# ArdR and a nanobody: a design history

Target, antirestriction protein ArdR from Gammaproteobacteria (possibly one domain of it): MTNLCEALRATANKWRKINQDHRGGIVMIWQGTVYGWKDSLRDASHERPGVFAVDETGHIFIAAGGDDYNGAKGWVAADLDKQ

Starting binder, a nanobody, numbered sequentially along the chain shown: EVQLQASGGGLVQAGGSLRLSCAASGSLSGYLQFAWYRQSPGKERELVAKSLYGVTAYADSVKGRFTISNDAAKNTVDLQMNSLKPEDTAVYYCNAGKVRFSSTIRVTSSVWGQGTQVTVSS

Predicted structure:
Amino acid sequence: MTNLCEALRATANKWRKINQDHRGGIVMIWQGTVYGWKDSLRDASHERPGVFAVDETGHIFIAAGGDDYNGAKGWVAADLDKQ
Amino acid sequence: EVQLQASGGGLVQAGGSLRLSCAASGSLSGYLQFAWYRQSPGKERELVAKSLYGVTAYADSVKGRFTISNDAAKNTVDLQMNSLKPEDTAVYYCNAGKVRFSSTIRVTSSVWGQGTQVTVSS
């Protein structure tokens, strides 16, 4: 079974392969699709709750708290494999 | 308290399709992880499909044939099953996991629906 972390990393890696001038930072994924990139893990309030972020080393975060109008309250490490 | 009810099962010939639906009796607010499991007689319940915030994963035996979808606005979690095989015969259960954020994301509790029987004849 492909786990959720593997799916997110694969999606981000595919994007990074095409966008090699966007090194470091985080690839932002909404409902399984990349929609953006940031140079660092910042500004969670600009993203809706439930956005995933994947850094260059494969660490996964989720935009947590808040609401769709105000954005998320922060980035939280996502331990999806311990579910 | 939220209660789940799976429906849409039935008898279908091999190669056919079914769409299972999981309806909630109340708000799924905070329930952001969804899963479908199945159980054949004498076997343990096995994970078929899982989603968290729309990111999905599938058992190898169903990958490419089954699709989980969830719609928070409709309070439903669906499982589209195509190219059904006799081996897919089982009782199918839906599960919704409540997600809490603190220092990390955690599934803090989950609820199970009653199952729906799927029978695939050769």
């Amino acid at each position: 079974m492909t786990n959720l972390c593997e799916a997110l990393r694969a999606t981000a890696n595919k994007w990074r392969k095409i966008n090699q001038d966007h090194r470091g930072g985080i690839v932002m994924i909404w409902q399984g699709t990349v929609y953006g990139w940031k140079d660092s893990l910042r500004d969670a309030s600009h993203e809706r709750p439930g956005v995933f972020a994947v850094d260059e080393t494969g660490h996964i975060f989720i935009a947590a708290g808040g609401d769709d109008y105000n954005g998320a309250k922060g980035w939280v490490a996502a331990d999806l494999d311990k579910q | 308290e939220v209660q789940l009810q799976a429906s849409g099962g039935g008898l279908v010939q091999a190669g056919g399709s079914l769409r299972l639906s999981c309806a909630a009796s109340g708000s799924l607010s905070g329930y952001l992880q969804f899963a479908w499991y199945r159980q054949s007689p004498g076997k343990e319940r096995e994970l078929v499909a899982k989603s968290l915030y729309g990111v999905t994963a599938y058992a190898d035996s169903v990958k490419g044939r089954f699709t989980i979808s969830n719609d928070a606005a409709k309070n439903t979690v669906d499982l589209q099953m195509n190219s059904l095989k006799p081996e897919d015969t089982a009782v199918y259960y839906c599960n919704a996991g409540k997600v809490r954020f603190s220092s990390t994301i955690r599934v803090t509790s989950s609820v199970w629906g009653q199952g729906t029987q799927v029978t695939v004849s050769s």

Every structure and every binding outcome on this page is computed by a model, and none of it has been measured in an experiment.

## CDR2 and CDR3 at the strand face

The first design makes two edits to the starting binder, Y53M in CDR2 and S102T in CDR3. Regarding the target, this variant is predicted to be a far better binder than the start, and it becomes the current lead. The start has no confident modelled pose, so the old contacts of Tyr53 and Ser102 are unknown. In the new model, the binder's Met53 lies against the target's Gly50, Phe52 and Ile62, while Thr102 only grazes Ala64 and Gly65. Methionine is flexible and nonpolar, which probably suits Phe52 and Ile62, but the edits arrive together and neither can be given the credit.

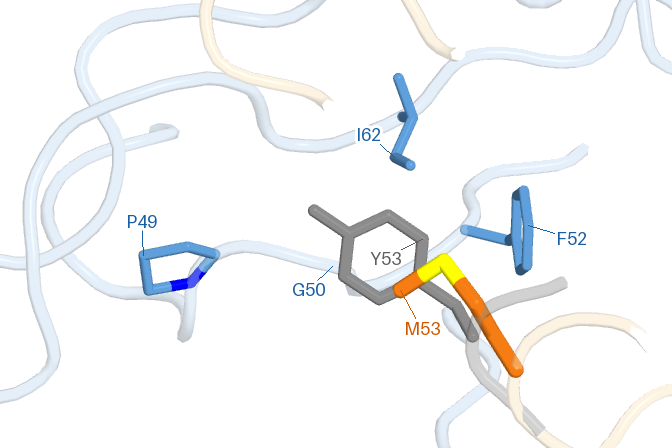
Close-up of Y53M, with the old side chain in gray, the new one in orange and the target's Pro49, Gly50, Phe52 and Ile62 in blue. Each close-up shows one of several predicted models, with close polar atoms joined by dashes; a bond that most other predictions lack is treated as absent in the text.

The next design adds G30D in CDR1 and F101I in CDR3 to the current lead. It looks like a worse binder than the lead, by prediction, so neither edit is kept. Residue 30 has no steady contact with the target as glycine or as aspartate. In the lead, the binder's Phe101 rests on the target's Pro49, Gly50 and Ile62, and its backbone hydrogen-bonds to the backbone of Gly65. Ile101 keeps Ile62 and gains Ala64, but loses the rest. Elsewhere, the binder's Ile105 picks up Gln83. Isoleucine is smaller than phenylalanine and has no ring, so it may cover this surface less well, though the pair leaves the blame open.

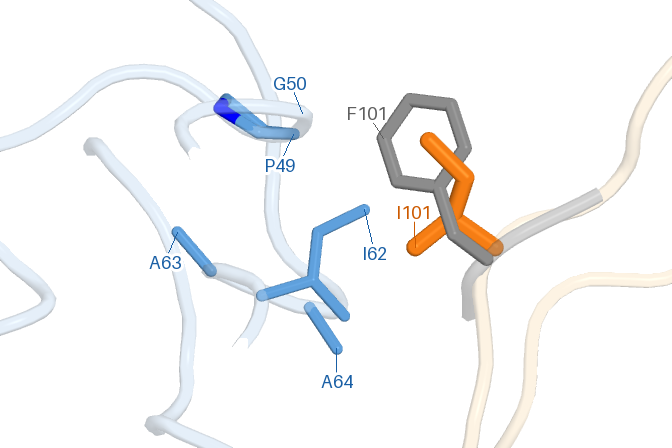
Close-up of F101I, with the target's Pro49, Gly50, Ile62, Ala63 and Ala64.

F101I is then tried alone on the current lead. With it introduced, the predicted affinity of the binder for the target falls, and the lead stays as it is. The contacts at 101 change just as they do in the pair: Pro49, Gly50 and the backbone bond to Gly65 go, Ile62 stays and Ala64 is added. This edit is therefore enough for a predicted loss without G30D, and the missing aromatic ring is a likely reason.

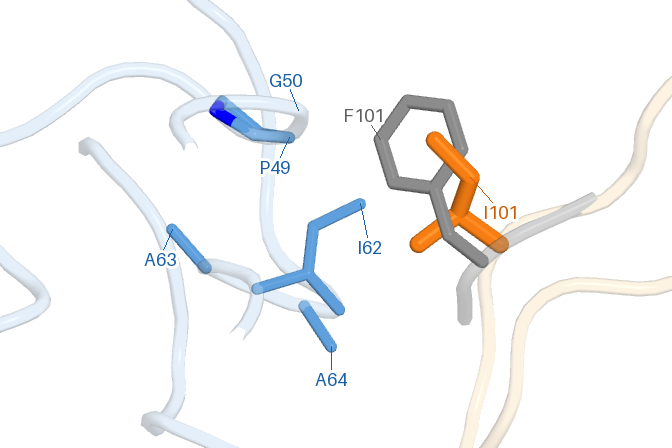
Close-up of F101I as a single edit, with the target's Pro49, Gly50, Ile62, Ala63 and Ala64.

## CDR1 and the Gln83 edge

L32K changes a CDR1 residue of the current lead. Under L32K, predicted affinity for the target goes down by a large margin, and Leu32 is retained. Neither Leu32 nor Lys32 makes steady contact with the target, so any effect is indirect. Around it, the binder's Met53 trades the target's Phe52 for Trp30, Leu52 gains Phe52, and Ile105 gains Gln83. These shifts show a rearranged interface, but they don't explain so large a drop.

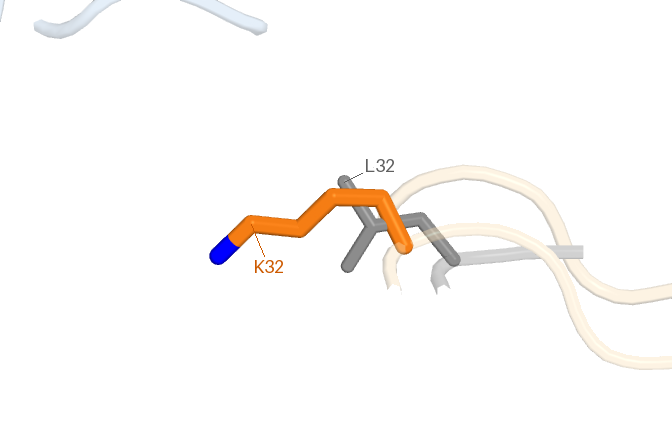
Close-up of L32K, with no target residue close enough to be drawn.

Q33L is the neighboring CDR1 edit, again on the current lead. Introduced into this binder, it is a severe setback for binding in the prediction, and Gln33 stays. Gln33 lightly touches the target's Gln83, near the end of the chain shown; Leu33 has no steady contact at all. A nonpolar side chain is probably a poorer partner for polar Gln83, although losing so light a contact hardly accounts for the whole fall.

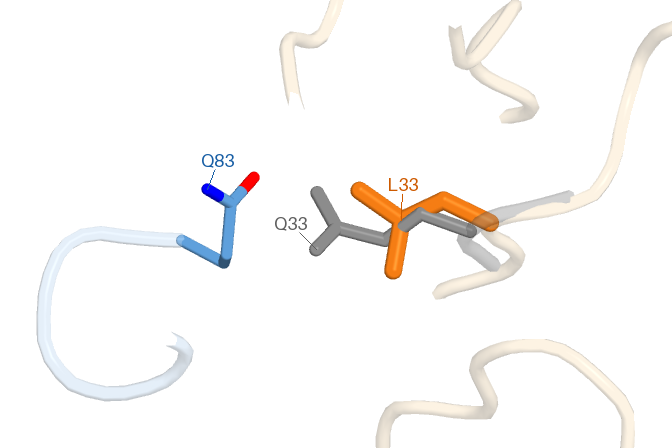
Close-up of Q33L, with the target's Gln83.

## The CDR2 turn, the end of CDR3 and the target's N-terminus

G54S adds a small polar side chain in CDR2. Regarding the target, the G54S variant is predicted to be a far worse binder than the current lead, which keeps Gly54. The glycine just brushes the target's Gln31 and Gly32, whereas Ser54 sits firmly against Gln31, and the binder's Met53 gains Trp30. On paper that is more contact, so the contacts don't explain the result.

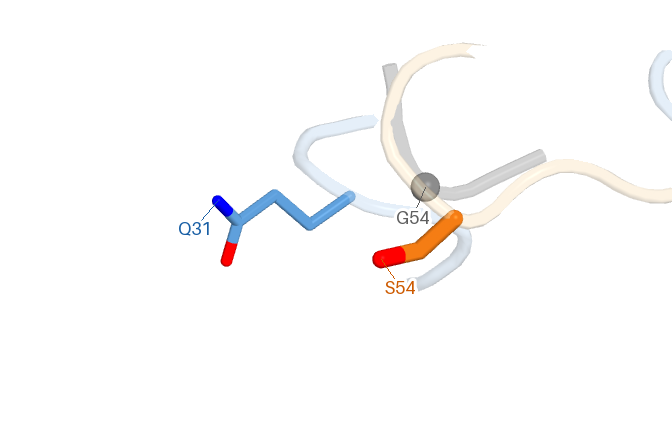
Close-up of G54S, with the target's Gln31.

R106L swaps a charged CDR3 residue for a nonpolar one. The variant looks, in the model, like a much worse binder than the current lead, and Arg106 remains. Both Arg106 and Leu106 have only a slight contact with the target's Gln83. Leucine gives up arginine's positive charge and polarity, which may matter beside a polar residue, but the contact list itself shows no difference.

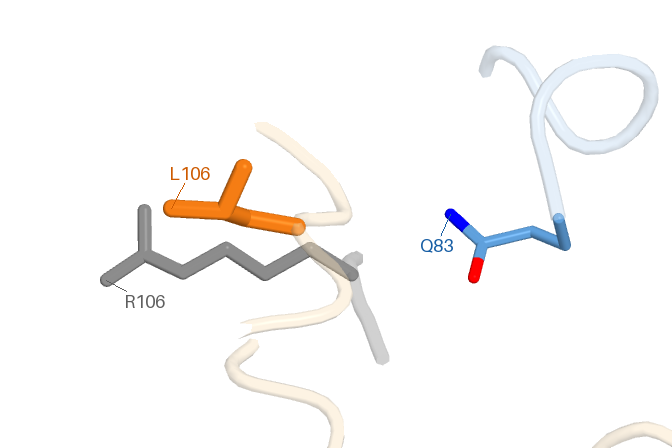
Close-up of R106L, with the target's Gln83.

Y58N and A59W come together at the end of CDR2. With both introduced, the predicted affinity of the binder for the target falls, and the current lead is unchanged. Tyr58 lightly touches the target's Met1 and Thr2, and Ala59 lightly touches Met1. In the variant, the backbone of Asn58 hydrogen-bonds to the target's Asn3 and Trp59 lies on that same residue, while the binder's Ile105 gains Gln83. The large, mostly nonpolar tryptophan may be a poor match for polar Asn3, but the two edits can't be separated.

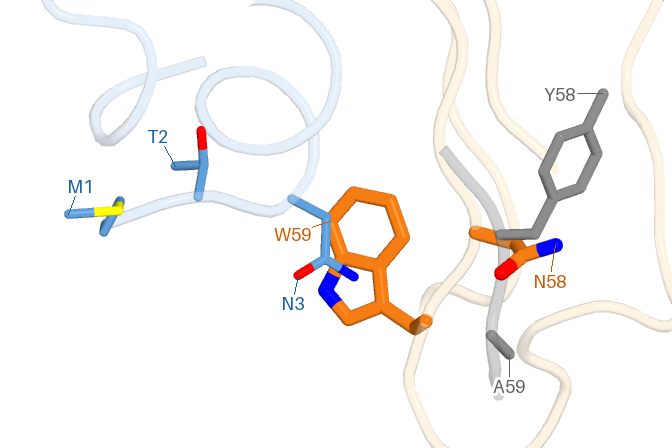
Close-up of Y58N and A59W, with the target's Met1, Thr2 and Asn3.

## Along CDR3

I105E puts a negative charge in CDR3. Under I105E, predicted affinity for the target drops sharply, and the current lead keeps Ile105. That isoleucine nestles against the target's Phe52, Ile62 and Leu80, and its backbone hydrogen-bonds to Gln83. The glutamate variant has no confident modelled pose, so its own contacts can't be read. A charged side chain is likely to be costly among these three nonpolar ones.

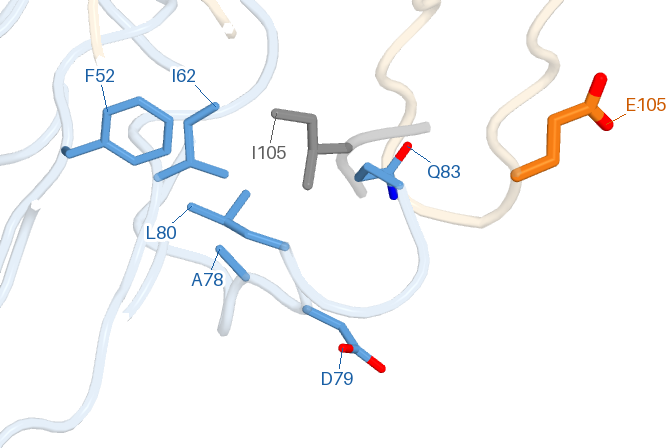
Close-up of I105E, laid onto the earlier design's pose, with the target's Phe52, Ile62, Ala78, Asp79, Leu80 and Gln83.

F101D returns to the aromatic position of the current lead. Introduced into this binder, it is a major setback for binding by prediction, and Phe101 is kept. Asp101 holds none of the phenylalanine's contacts: the packing on the target's Pro49, Gly50 and Ile62 goes, as does the backbone bond to Gly65. The binder's Leu52 gains Leu80. Aspartate is small and charged, so it probably cannot replace a nonpolar ring here.

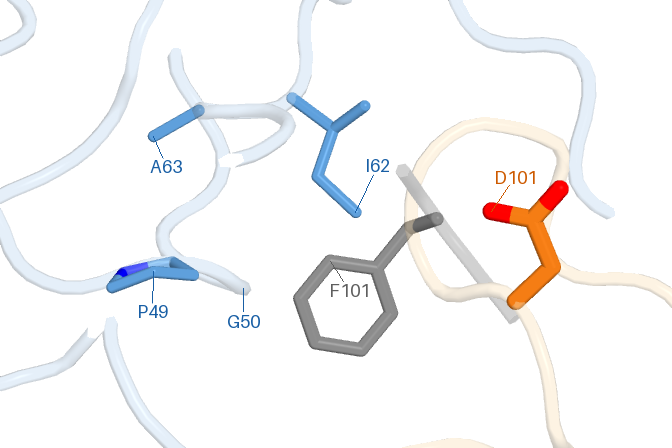
Close-up of F101D, with the target's Pro49, Gly50, Ile62 and Ala63.

R100S removes a positive charge next door. Regarding the target, the R100S variant is predicted to be a better binder than the current lead, and it takes over as the lead. Neither Arg100 nor Ser100 has steady contact with the target. The one listed change is that the binder's Met53 gains Trp30, which also happens in the poorly ranked L32K and G54S designs. The contacts therefore leave the gain unexplained.

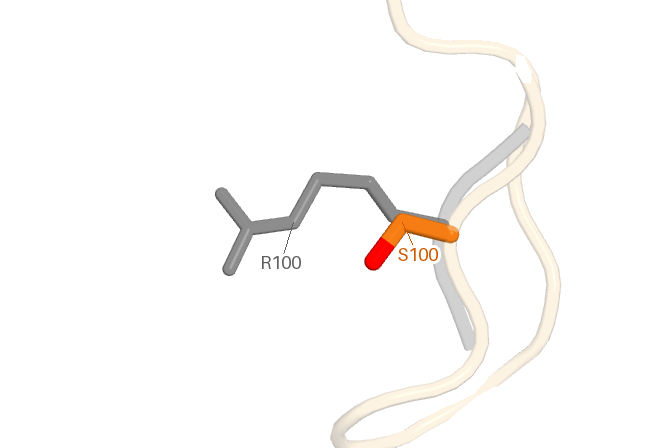
Close-up of R100S, with no target residue close enough to be drawn.

R106L is tried again, now on the lead that carries Ser100. The variant looks like a worse binder than the current lead in this prediction too, though the loss is plain rather than large. Arg106 stays. As before, arginine and leucine both make only light contact with the target's Gln83. The loss of charge and polarity remains a possible reason that the contacts cannot confirm.

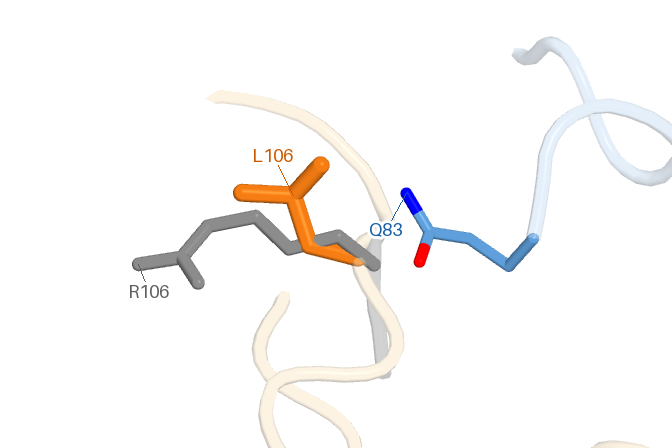
Close-up of R106L on the lead with Ser100, with the target's Gln83.

## CDR2 beside the target's first residues

A57N and Y58I are made together in CDR2. With the pair introduced, the predicted affinity of the binder for the target falls steeply, and the current lead keeps Ala57 and Tyr58. Ala57 fits against the target's Thr2, Asn3 and Leu4, while Tyr58 lightly touches Met1 and Thr2. The variant has no confident pose, so no new contacts can be compared. Asparagine is bulkier and more polar than alanine, which may disturb the packing near Leu4, but the Y58I edit could be equally responsible.

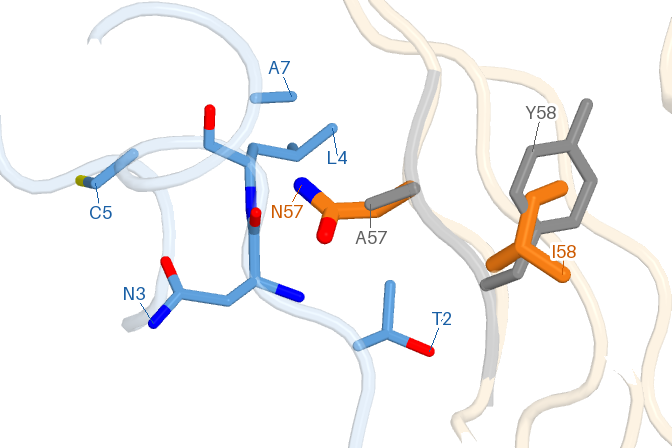
Close-up of A57N and Y58I, laid onto the earlier design's pose, with the target's Thr2, Asn3, Leu4, Cys5 and Ala7.

## CDR3 over Phe52, Ile62 and Leu80

I105L exchanges one nonpolar side chain for another of equal size but different branching. Under I105L, predicted affinity for the target goes up by a large margin, and Leu105 joins the current lead. Like Ile105, it packs against the target's Phe52, Ile62 and Leu80, and it adds Ala78; the backbone hydrogen bond to Gln83 is no longer seen. Nearby, the binder's Met53 swaps Trp30 for Ile62, and Val55 gains Leu80. The likely reason is a fuller nonpolar fit, which appears to outweigh the lost hydrogen bond.

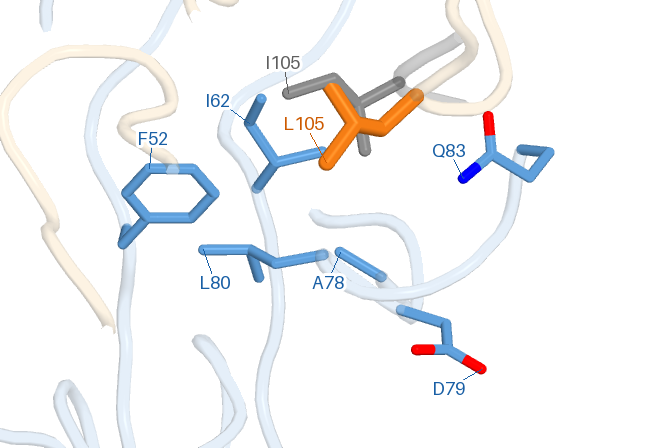
Close-up of I105L, with the target's Phe52, Ile62, Ala78, Asp79, Leu80 and Gln83.

F101Y adds a hydroxyl group to the ring at 101. Introduced into this binder, it is predicted to be a roughly neutral change for binding, and the current lead keeps Phe101. Tyr101 repeats the phenylalanine's contacts: packing on the target's Pro49, Gly50 and Ile62, and the backbone bond to Gly65. Keeping the aromatic ring is probably what preserves them.

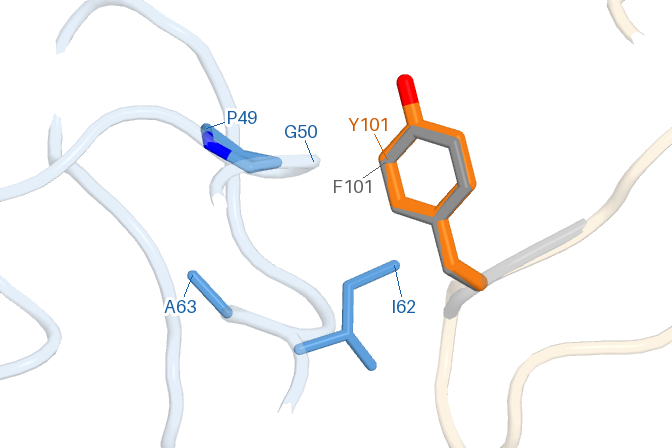
Close-up of F101Y, with the target's Pro49, Gly50, Ile62 and Ala63.

S103D and L105G are combined in CDR3. Regarding the target, this variant is predicted to be a far worse binder than the current lead, and both edits are dropped. Ser103 lightly touches the target's Ala64 and Val76, and Asp103 has no steady contact. Gly105 has no side chain to pack, leaving only a backbone hydrogen bond to Gln83. The binder's Met53 loses Ile62, Val55 loses Leu80 and Phe101 loses Pro49. New contacts, from Leu52 to Phe52, Met53 to Trp30 and the backbone of Thr104 to that of Asp79, evidently don't compensate. The missing leucine side chain is a likely factor, but S103D may contribute.

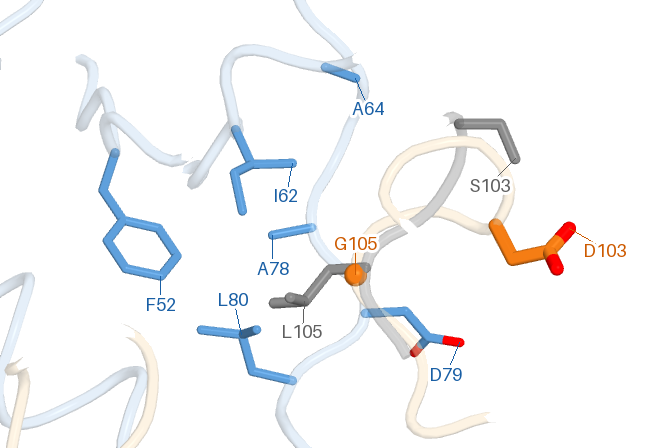
Close-up of L105G and S103D, with the target's Phe52, Ile62, Ala64, Ala78, Asp79 and Leu80.

L105V tests a shorter nonpolar side chain at the same position. The variant looks like a far worse binder than the current lead in the prediction, so Leu105 stays. Val105 still packs on the target's Ile62 and Leu80 and has a backbone hydrogen bond to Gln83, but it loses Phe52 and Ala78. The binder's Met53 moves from Ile62 to Trp30, and Val55 loses Leu80. Valine is nonpolar too, so its smaller size is the probable weakness.

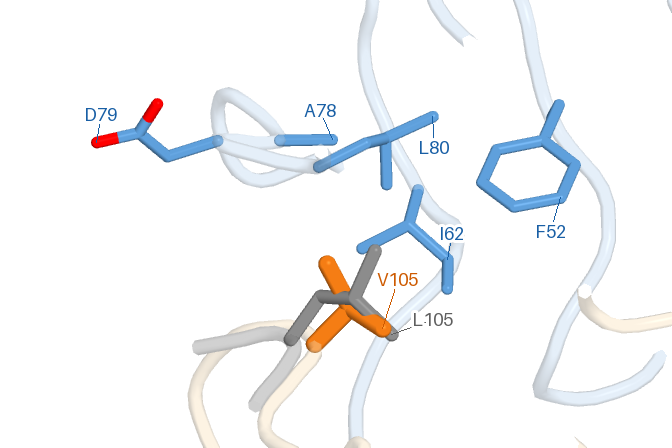
Close-up of L105V, with the target's Phe52, Ile62, Ala78, Asp79 and Leu80.

## Gly54 and Ser103

G54Y in CDR2 is paired with S103W in CDR3. With both introduced, the predicted affinity of the binder for the target falls heavily, and neither is carried forward. Tyr54 packs on the target's Gln31, where Gly54 only brushes Gln31 and Gly32. Trp103 touches Ala64 and Val76 as lightly as Ser103 does. The binder's Leu105 gains a backbone hydrogen bond to Gln83, but Leu52 and Val55 both lose Leu80, and Met53 loses Ile62. Two bulky aromatic side chains may push the nonpolar contacts apart; which one matters more is unknown.

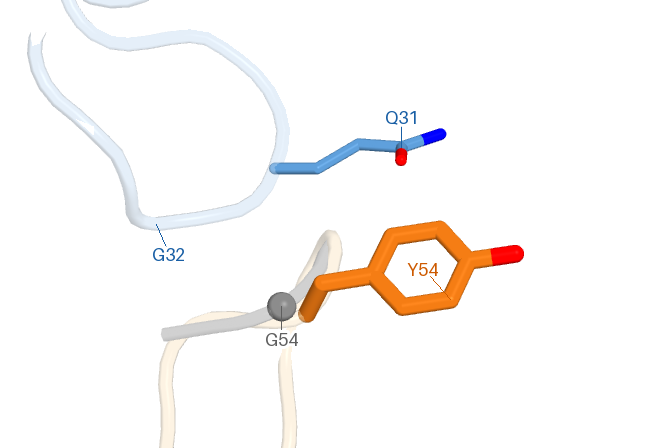
Close-up of G54Y, with the target's Gln31 and Gly32.

## The resulting complex

The best design overall is the lead set by I105L. It carries Y53M, R100S, S102T and I105L, and it is predicted to bind far better than the start, with a confident modelled interface.

Final binder sequence: EVQLQASGGGLVQAGGSLRLSCAASGSLSGYLQFAWYRQSPGKERELVAKSLMGVTAYADSVKGRFTISNDAAKNTVDLQMNSLKPEDTAVYYCNAGKVSFTSTLRVTSSVWGQGTQVTVSS

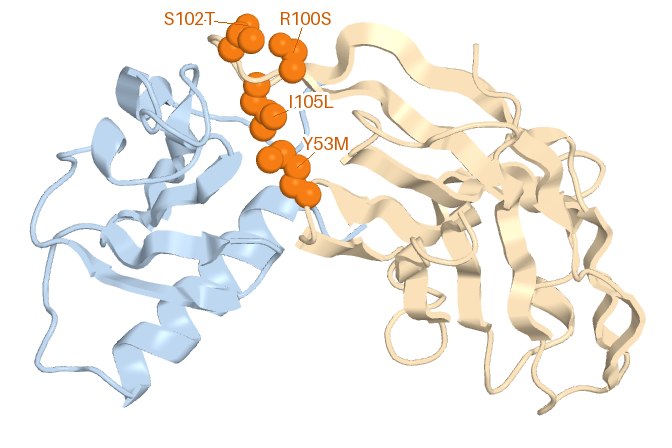
The whole final complex, with the target in pale blue, the binder in pale orange and the side chains that differ from the start as orange spheres.

## What ArdR wants from a binder

The predictions favor a nonpolar center built from CDR2 and CDR3. Position 105 is the clearest case. Leucine, packed on the target's Phe52, Ile62, Ala78 and Leu80, is preferred to isoleucine and valine, and glutamate also fares badly. Glycine does too, though only alongside S103D. Position 101 wants an aromatic ring over Pro49, Gly50 and Ile62: phenylalanine and tyrosine rank about equally, while isoleucine and aspartate lose ground.

In CDR2, the binder's Leu52, Met53 and Val55 extend this nonpolar surface across Phe52, Ile62, Leu80 and the helix residues Leu4 and Leu8. Methionine at 53 looks suitable, but it is only tested together with S102T. Small Ala57 fits by Thr2, Asn3 and Leu4, and the side chain of Asp60 hydrogen-bonds to the backbone of Met1. Paired edits at 57 to 59 all do worse, without showing which residue is to blame.

Some preferences have no clear explanation in the contacts. The predictions favor leaving Gly54, Leu32, Gln33 and Arg106 alone, and they favor serine over arginine at 100. What they advise against is charge or lost bulk at 105, loss of the ring at 101, and added side chains at 54, even when these gain a contact with Gln31.